# Fitting a minibinder to the regulator of nucleoside diphosphate kinase

A binder at this site had to cover an oily patch of aliphatic and aromatic side chains while accommodating the arginines, acidic groups and exposed backbone around it. Burying nonpolar surface is generally favorable, but a polar group taken out of water needs a new partner. The target was the regulator of nucleoside diphosphate kinase from Cytophagales, and the binder was a 69-residue miniprotein.

Target sequence: MKEVQTLIVNSLDKKRLSKLFPVQQSYAELRDNIKLLEEKLGTAKTLTAKKVPPTVVTMNSRVEVKNLSLGRAMAVELVYPDAVDAARFKISIFSPLGAAIFGYSQGDEFLWAGRSGKNRFRIEKVLYQPESAGDYHL

Starting binder: PVEEIERVVREMAPILNEELGVLVVRHLLRKHGLEPEEVRVYAEPDGFLVYWRLPSGEEVVRRVEVPPQ

This is the structural model for those sequences.
Amino acid sequence: MKEVQTLIVNSLDKKRLSKLFPVQQSYAELRDNIKLLEEKLGTAKTLTAKKVPPTVVTMNSRVEVKNLSLGRAMAVELVYPDAVDAARFKISIFSPLGAAIFGYSQGDEFLWAGRSGKNRFRIEKVLYQPESAGDYHL
Amino acid sequence: PVEEIERVVREMAPILNEELGVLVVRHLLRKHGLEPEEVRVYAEPDGFLVYWRLPSGEEVVRRVEVPPQ
């Protein structure tokens, strides 16, 4: 059984990500993350940007993720590889965490490998979503 | 670059694991013009141990302490 029952992706993000998979697969360390993303895209409900609910984690969203096992949260921005900036907590969609959170909605919980084994995480809040802010060109 | 790497690892600790840590450290080193031959990150109960080796042979080991809460 898959970890996520209902994922949502906007049609533009789906198209862009699919074009990047062949290039990113050349990096051995990213193959598992890409496999997860392919599975998500294959089962996700595809919507236009105007129809995506404001609580969905989309590309270029800023998202607060809470580690429920530790009781601590952090905000990250989910970006394409060319916009990665770890110092500003802009993480690649192809990173382990980026692939894990993509397509989840606010309130969704998932298991993910944290500092000391598998931890329970939650999408605490979508702080910025391009679609809900009217930034459809991102 | 050591101070920025330590700060970022410390701030990202709630969401960091060894795999993500390697990517973060490598990215920050590259931001400073350094291309490491090897990067390793080890998760510990109270933080992370961060290691990298440069082509010059320079090796850096840093322990980044993270409070339990």
């Amino acid at each position: 059984m898959k970890e996520v029952q209902t994922l949502i992706v906007n049609s533009l993000d789906k198209k862009r990500l699919s074009k990047l998979f062949p290039v990113q697969q050349s990096y051995a360390e990213l193959r598992d993350n890409i496999k997860l993303l392919e599975e998500k895209l294959g089962t996700a409900k595809t919507l236009t940007a105007k129809k995506v609910p404001p609580t969905v984690v989309t590309m270029n969203s800023r998202v607060e993720v809470k580690n429920l096992s530790l009781g601590r949260a952090m905000a990250v921005e989910l970006v394409y590889p060319d916009a990665v900036d770890a110092a500003r907590f802009k993480i690649s969609i192809f990173s382990p965490l980026g692939a894990a959170i993509f397509g989840y909605s606010q309130g969704d919980e998932f298991l993910w490998a944290g500092r000391s084994g598998k931890n329970r995480f939650r999408i605490e809040k979508v702080l910025y979503q391009p679609e809900s802010a009217g930034d459809y060109h991102l | 670059p050591v101070e920025e790497i330590e700060r970022v690892v410390r701030e990202m600790a709630p969401i960091l694991n060894e795999e993500l840590g390697v990517l973060v450290v490598r990215h920050l080193l590259r931001k400073h013009g350094l291309e490491p031959e090897e990067v390793r990150v080890y998760a510990e109960p109270d933080g992370f141990l961060v290691y990298w080796r440069l082509p010059s042979g320079e090796e850096v080991v840093r322990r980044v302490e993270v409070p339990p809460q």

All structures were modeled, and every outcome is a prediction drawn from the modeled interface, not a measurement. Each candidate was made by mutating the working design, the best binder up to that point, and was compared with it.

## The nonpolar patch and the loop between the helices

The first candidate combined A13S with L20F and gave a predicted gain. On binder helix 2, L20 had rested against target P96, L97 and W112, and the larger phenyl ring kept these while reaching I91 and S95. At the end of binder helix 1, A13 had only grazed target R115, whereas the serine hydrogen-bonded to target R72. Fuller packing or the new polar partner could have been responsible, and both mutations were carried forward.

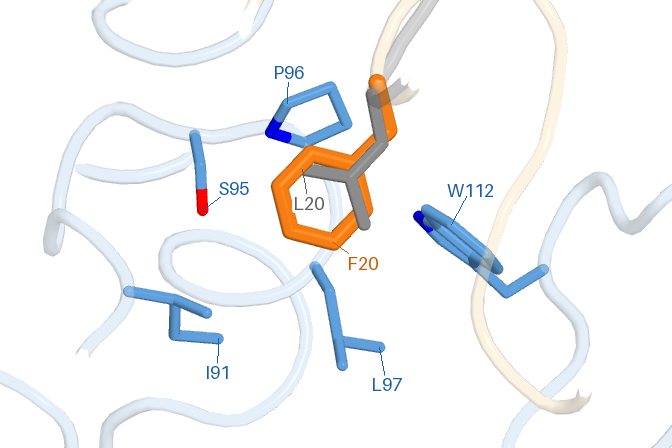
L20F is shown with the old side chain in gray, the new one in orange, and target I91, S95, P96, L97 and W112 in blue. Here and below, any dashes link polar atoms that lie close in one sampled model; the description keeps to bonds found in a majority of the models.

I15V, in the loop after helix 1, brought a predicted gain and joined the working design. Isoleucine had touched target M74 and L97, while valine met V65 and L97. Elsewhere, binder R7 gained a hydrogen bond to the backbone of target A87, and binder N17 left target W112. The smaller branched side chain may have let the loop settle more comfortably.

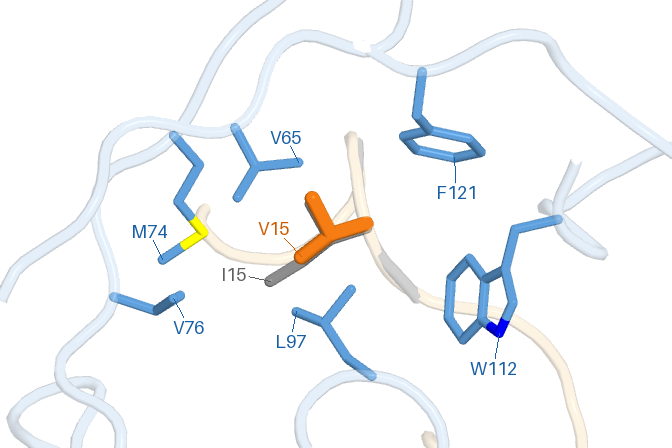
I15V is shown with target V65, M74, V76, L97, W112 and F121.

Next door, P14W produced a predicted loss. Like proline, tryptophan lay against target R72 and made a backbone hydrogen bond to target N67. Contacts shifted elsewhere, however: binder L23 gained packing, but binder R7 lost its hydrogen bond and binder V15 left target V65. Proline's rigidity had perhaps helped to position the loop, and P14 stayed.

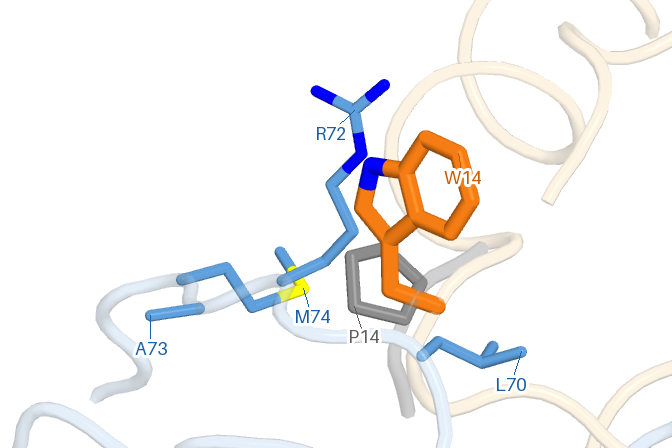
P14W is shown beside target L70, R72, A73 and M74.

Pairing L16Y with Q69K led to a large predicted loss, and neither was kept. Loop residue 16 only skimmed target G114 and R115, as leucine or as tyrosine. At the binder's C terminus, Q69 had contacted target G71, while lysine merely brushed L70 and R72. Binder P45 also lost its backbone hydrogen bond to target R115. These modest changes did not readily explain so large a loss.

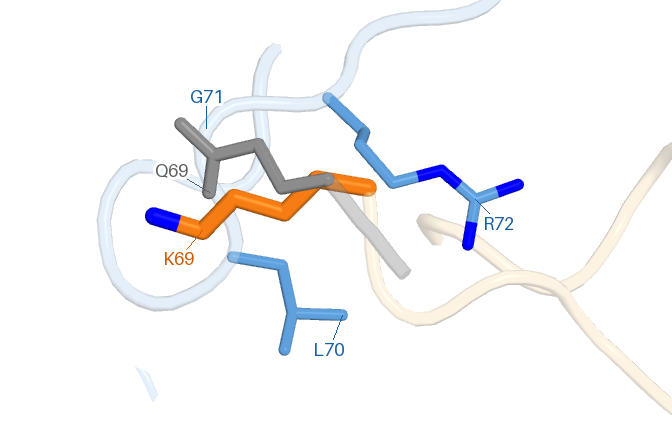
Q69K is shown near target L70, G71 and R72.

## The strand edge and the helical face

E44R, on binder strand 1, left the prediction essentially unchanged and was not adopted. E44 had made a backbone hydrogen bond to target R115, which the arginine hardly reached. Meanwhile binder H27 picked up target D85, and binder P67 picked up target R72. Tolerance of a charge reversal suggested that the acidic side chain mattered little.

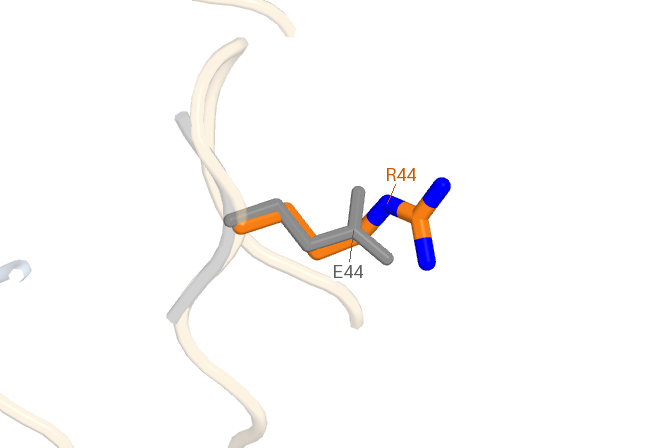
E44R is shown with no target residue close enough to be drawn.

The candidate carrying E11F and A43E showed a predicted loss. On helix 1, phenylalanine leaned on target F89 just as glutamate had. On strand 1, E43 retained alanine's contact with target R115 and added a hydrogen bond to the backbone of target S116. The contacts alone did not explain the loss, although partly desolvating a carboxylate can cost more than a hydrogen bond repays. Both mutations were dropped.

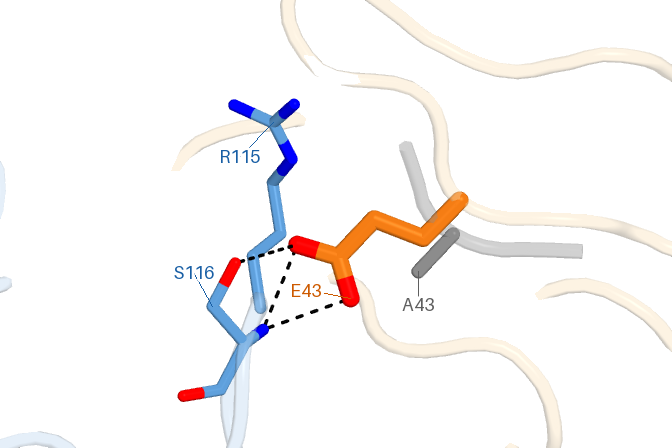
A43E is shown alongside target R115 and S116.

E4D together with E44R made no appreciable predicted difference, so the working design stood. The shorter aspartate on helix 1 largely withdrew from target A87, which E4 had contacted. This time R44 preserved the backbone hydrogen bond to target R115. Arginine had thus been tolerated both with and without that bond.

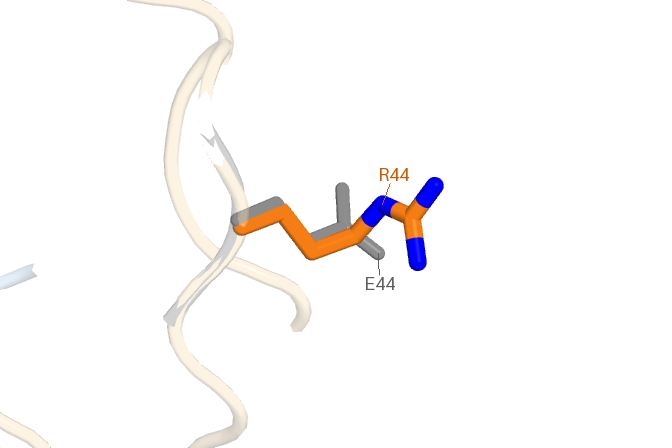
E44R is shown on its own, with the target too distant to be drawn.

With F20W and E44A came a large predicted loss, and both were discarded. Alanine kept the backbone bond to target R115. Tryptophan retained phenylalanine's contacts with target I91, S95, P96 and L97 and added W112, but binder V15, N17 and E19 lost their packing against target V65, A113 and P96, respectively. An oversized ring displacing its neighbors was a plausible cause, though F20W was never tested alone.

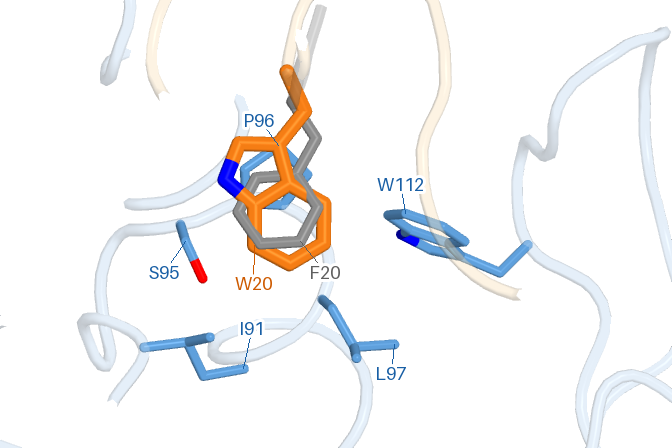
F20W is shown among target I91, S95, P96, L97 and W112.

E11Q plus V24I was neutral in the prediction. Glutamine lay against target F89 as glutamate had, and on helix 2 isoleucine closed the gap to target A86, which valine had scarcely reached. Removing the charge and adding a carbon brought no net benefit, and neither mutation was retained.

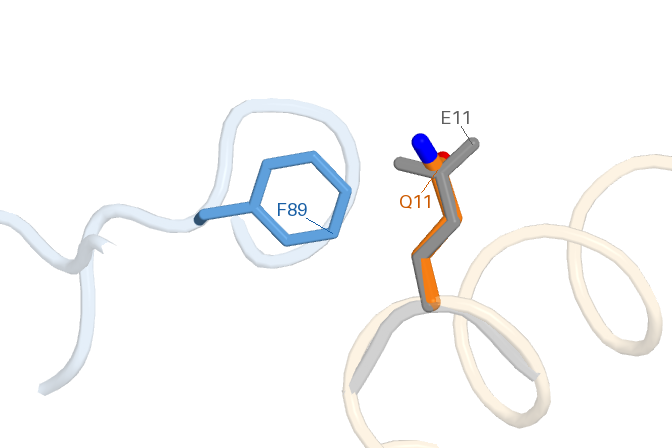
E11Q is shown next to target F89.

## Helix 2 and its surroundings

L16A, in the loop leading into helix 2, caused a large predicted loss and was rejected. Both side chains made only glancing contact with target G114 and R115, so the interface offered no explanation. Leucine may have supported the binder's own fold or loop shape. A need for its particular size and shape would also fit the earlier loss with tyrosine here.

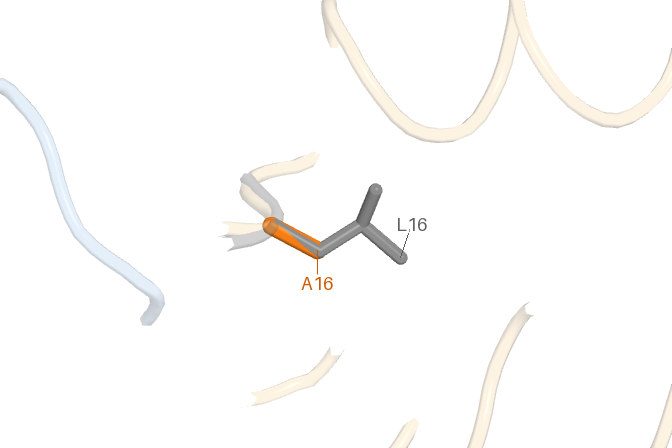
L16A is shown with no target residue near enough to appear.

On helix 2 itself, L23F and H27D together yielded a predicted gain. L23 had contacted only target P96, whereas phenylalanine spread across E29, L30, S95 and P96. D27 remained against target V84 and A86 but lacked histidine's hydrogen bond to the A86 backbone. Binder F20 also regained target W112. The broader aromatic coverage seemed the likelier source of the gain, but the effects were not separated. Both mutations entered the working design.

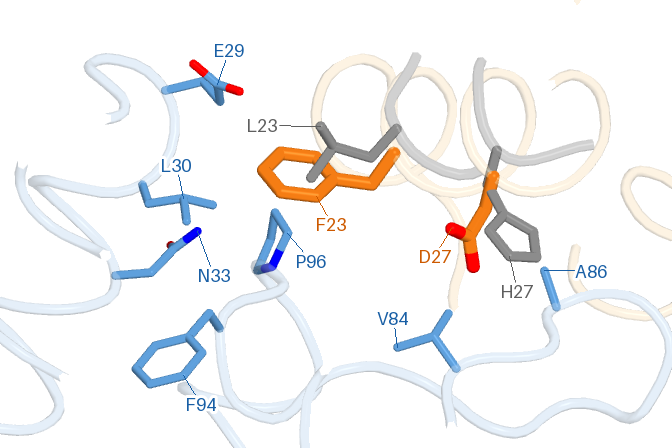
L23F and H27D are shown with target E29, L30, N33, V84, A86, F94 and P96.

A43W, on strand 1, came out about level with the new working design and was set aside. The indole added target G114 to alanine's contact with R115. However, binder P45 lost its backbone bond to target R115, binder F48 lost its packing there, and binder N17 traded target G114 for W112. The extra bulk apparently redistributed contacts without improving the fit.

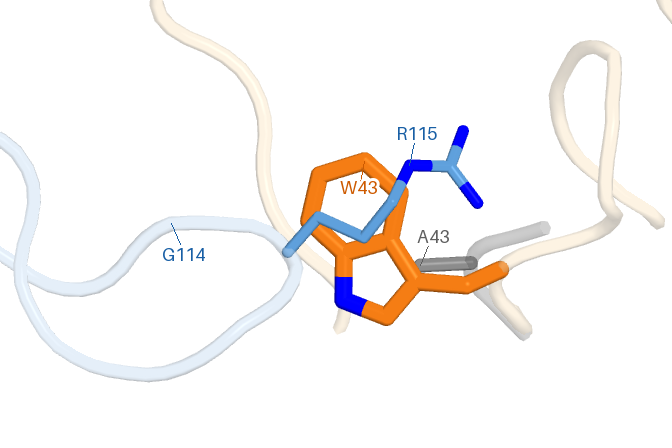
A43W is shown beside target G114 and R115.

Combining M12K with Q69M resulted in a large predicted loss. On helix 1, M12 had nestled against target M74 and F89, and lysine kept only F89. Binder R7 lost its hydrogen bond, and binder P14 and V15 lost packing. At the terminus, M69 exchanged glutamine's contact with target L70 for a backbone hydrogen bond to R72. Placing a charge on a nonpolar surface was the more likely problem, although the pairing left that unproven. Neither mutation was kept.

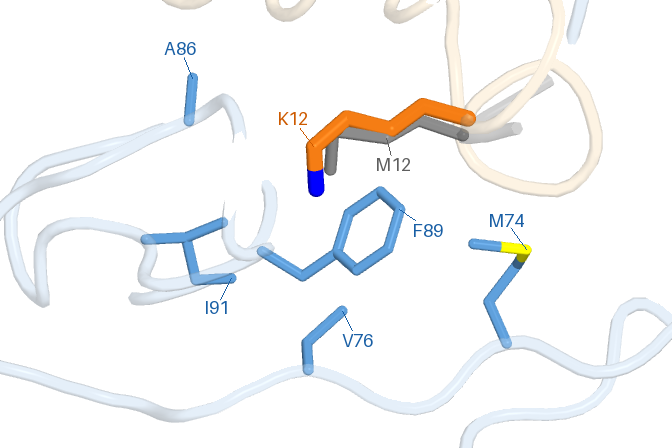
M12K is shown with target M74, V76, A86, F89 and I91.

For F20P with D27Q, the result was a large predicted loss, and the working design stayed as it was. Proline still touched target P96 and W112 but gave up I91, S95 and L97. Glutamine drew away from target V84 and A86, and binder F23 left target E29. Proline is small and has no amide hydrogen, so it could have harmed both the packing and the helix. D27Q may have contributed too.

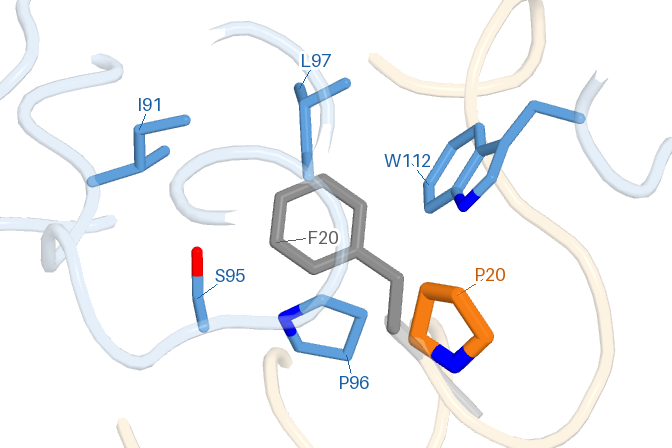
F20P is shown among target I91, S95, P96, L97 and W112.

## The rim around target D85

K31Q and P67E gave neither a predicted gain nor a loss and were not carried forward. On helix 2, the salt bridge from K31 to target D85 became a hydrogen bond. In the binder's tail, glutamate lost proline's packing against target R72 but kept the backbone bond to R115. A neutral polar partner seemed adequate for target D85, as is often the case where water competes with an ion pair.

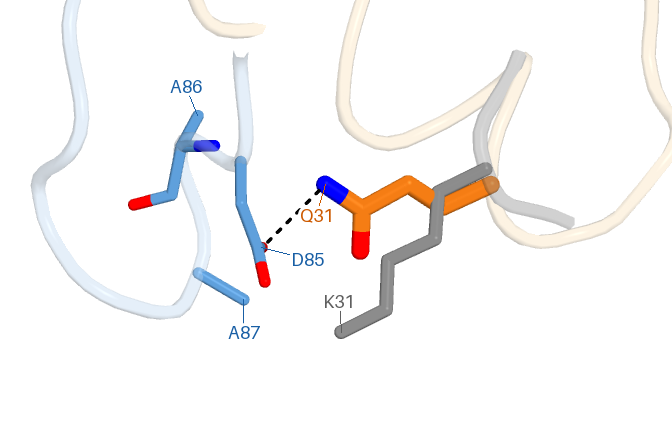
K31Q is shown near target D85, A86 and A87.

With D27W and K31N, the prediction held steady. Tryptophan extended aspartate's contacts with target V84 and A86 to I91, S92 and S95, while the short asparagine gave up the salt bridge and scarcely reached target D85. The effects may have canceled, or both may have been small. Neither mutation was adopted.

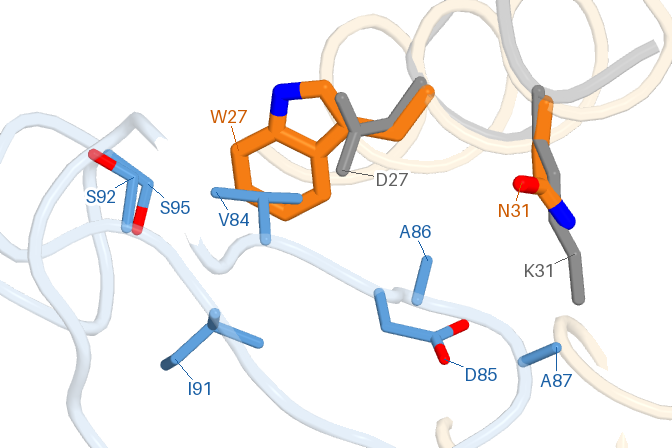
D27W and K31N are shown with target V84, D85, A86, A87, I91, S92 and S95.

## The whole interface

The best design carried A13S, I15V, L20F, L23F and H27D. It showed a large predicted gain over the start, and its interface was modeled with confidence.

Final binder: PVEEIERVVREMSPVLNEEFGVFVVRDLLRKHGLEPEEVRVYAEPDGFLVYWRLPSGEEVVRRVEVPPQ

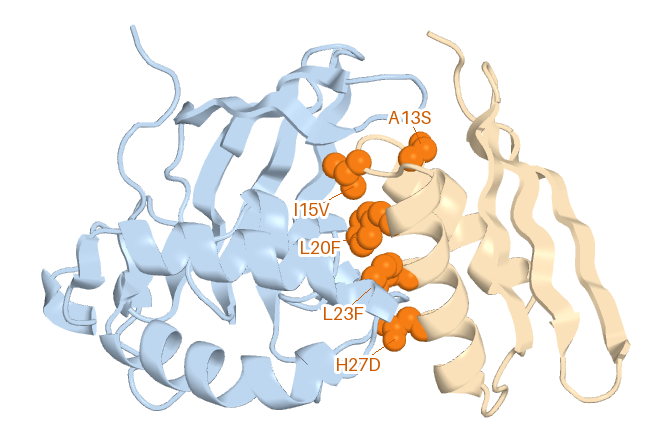
The final complex is shown with the target in pale blue, the binder in pale orange, and the side chains that differ from the start as orange spheres.

The predictions favored nonpolar side chains sized to the central patch. The best design placed phenylalanines at binder positions 20 and 23 around target S95 and P96, valine at 15 against target V65, M74 and L97, and methionine at 12 against target M74 and F89. Of these, only the valine was established by a single mutation. In the binder's loop, proline at 14 and leucine at 16 were preferred, possibly because they maintained its shape.

Around that center, the favored design offered a small hydrogen-bonding side chain at 13 to target R72 and made backbone hydrogen bonds to target N67 and R115. Binder positions 27, 31, 43 and 44 each accepted quite different side chains, and added contact there did not by itself bring a predicted gain.

The predictions argued against tryptophan at binder position 14 and alanine at 16. Less certainly, because these came in pairs, they also disfavored lysine at 12, tyrosine at 16, tryptophan or proline at 20, and E11F with A43E. Overall, they favored filling the nonpolar patch without crowding it or burying a charge, while preserving the loop beside it.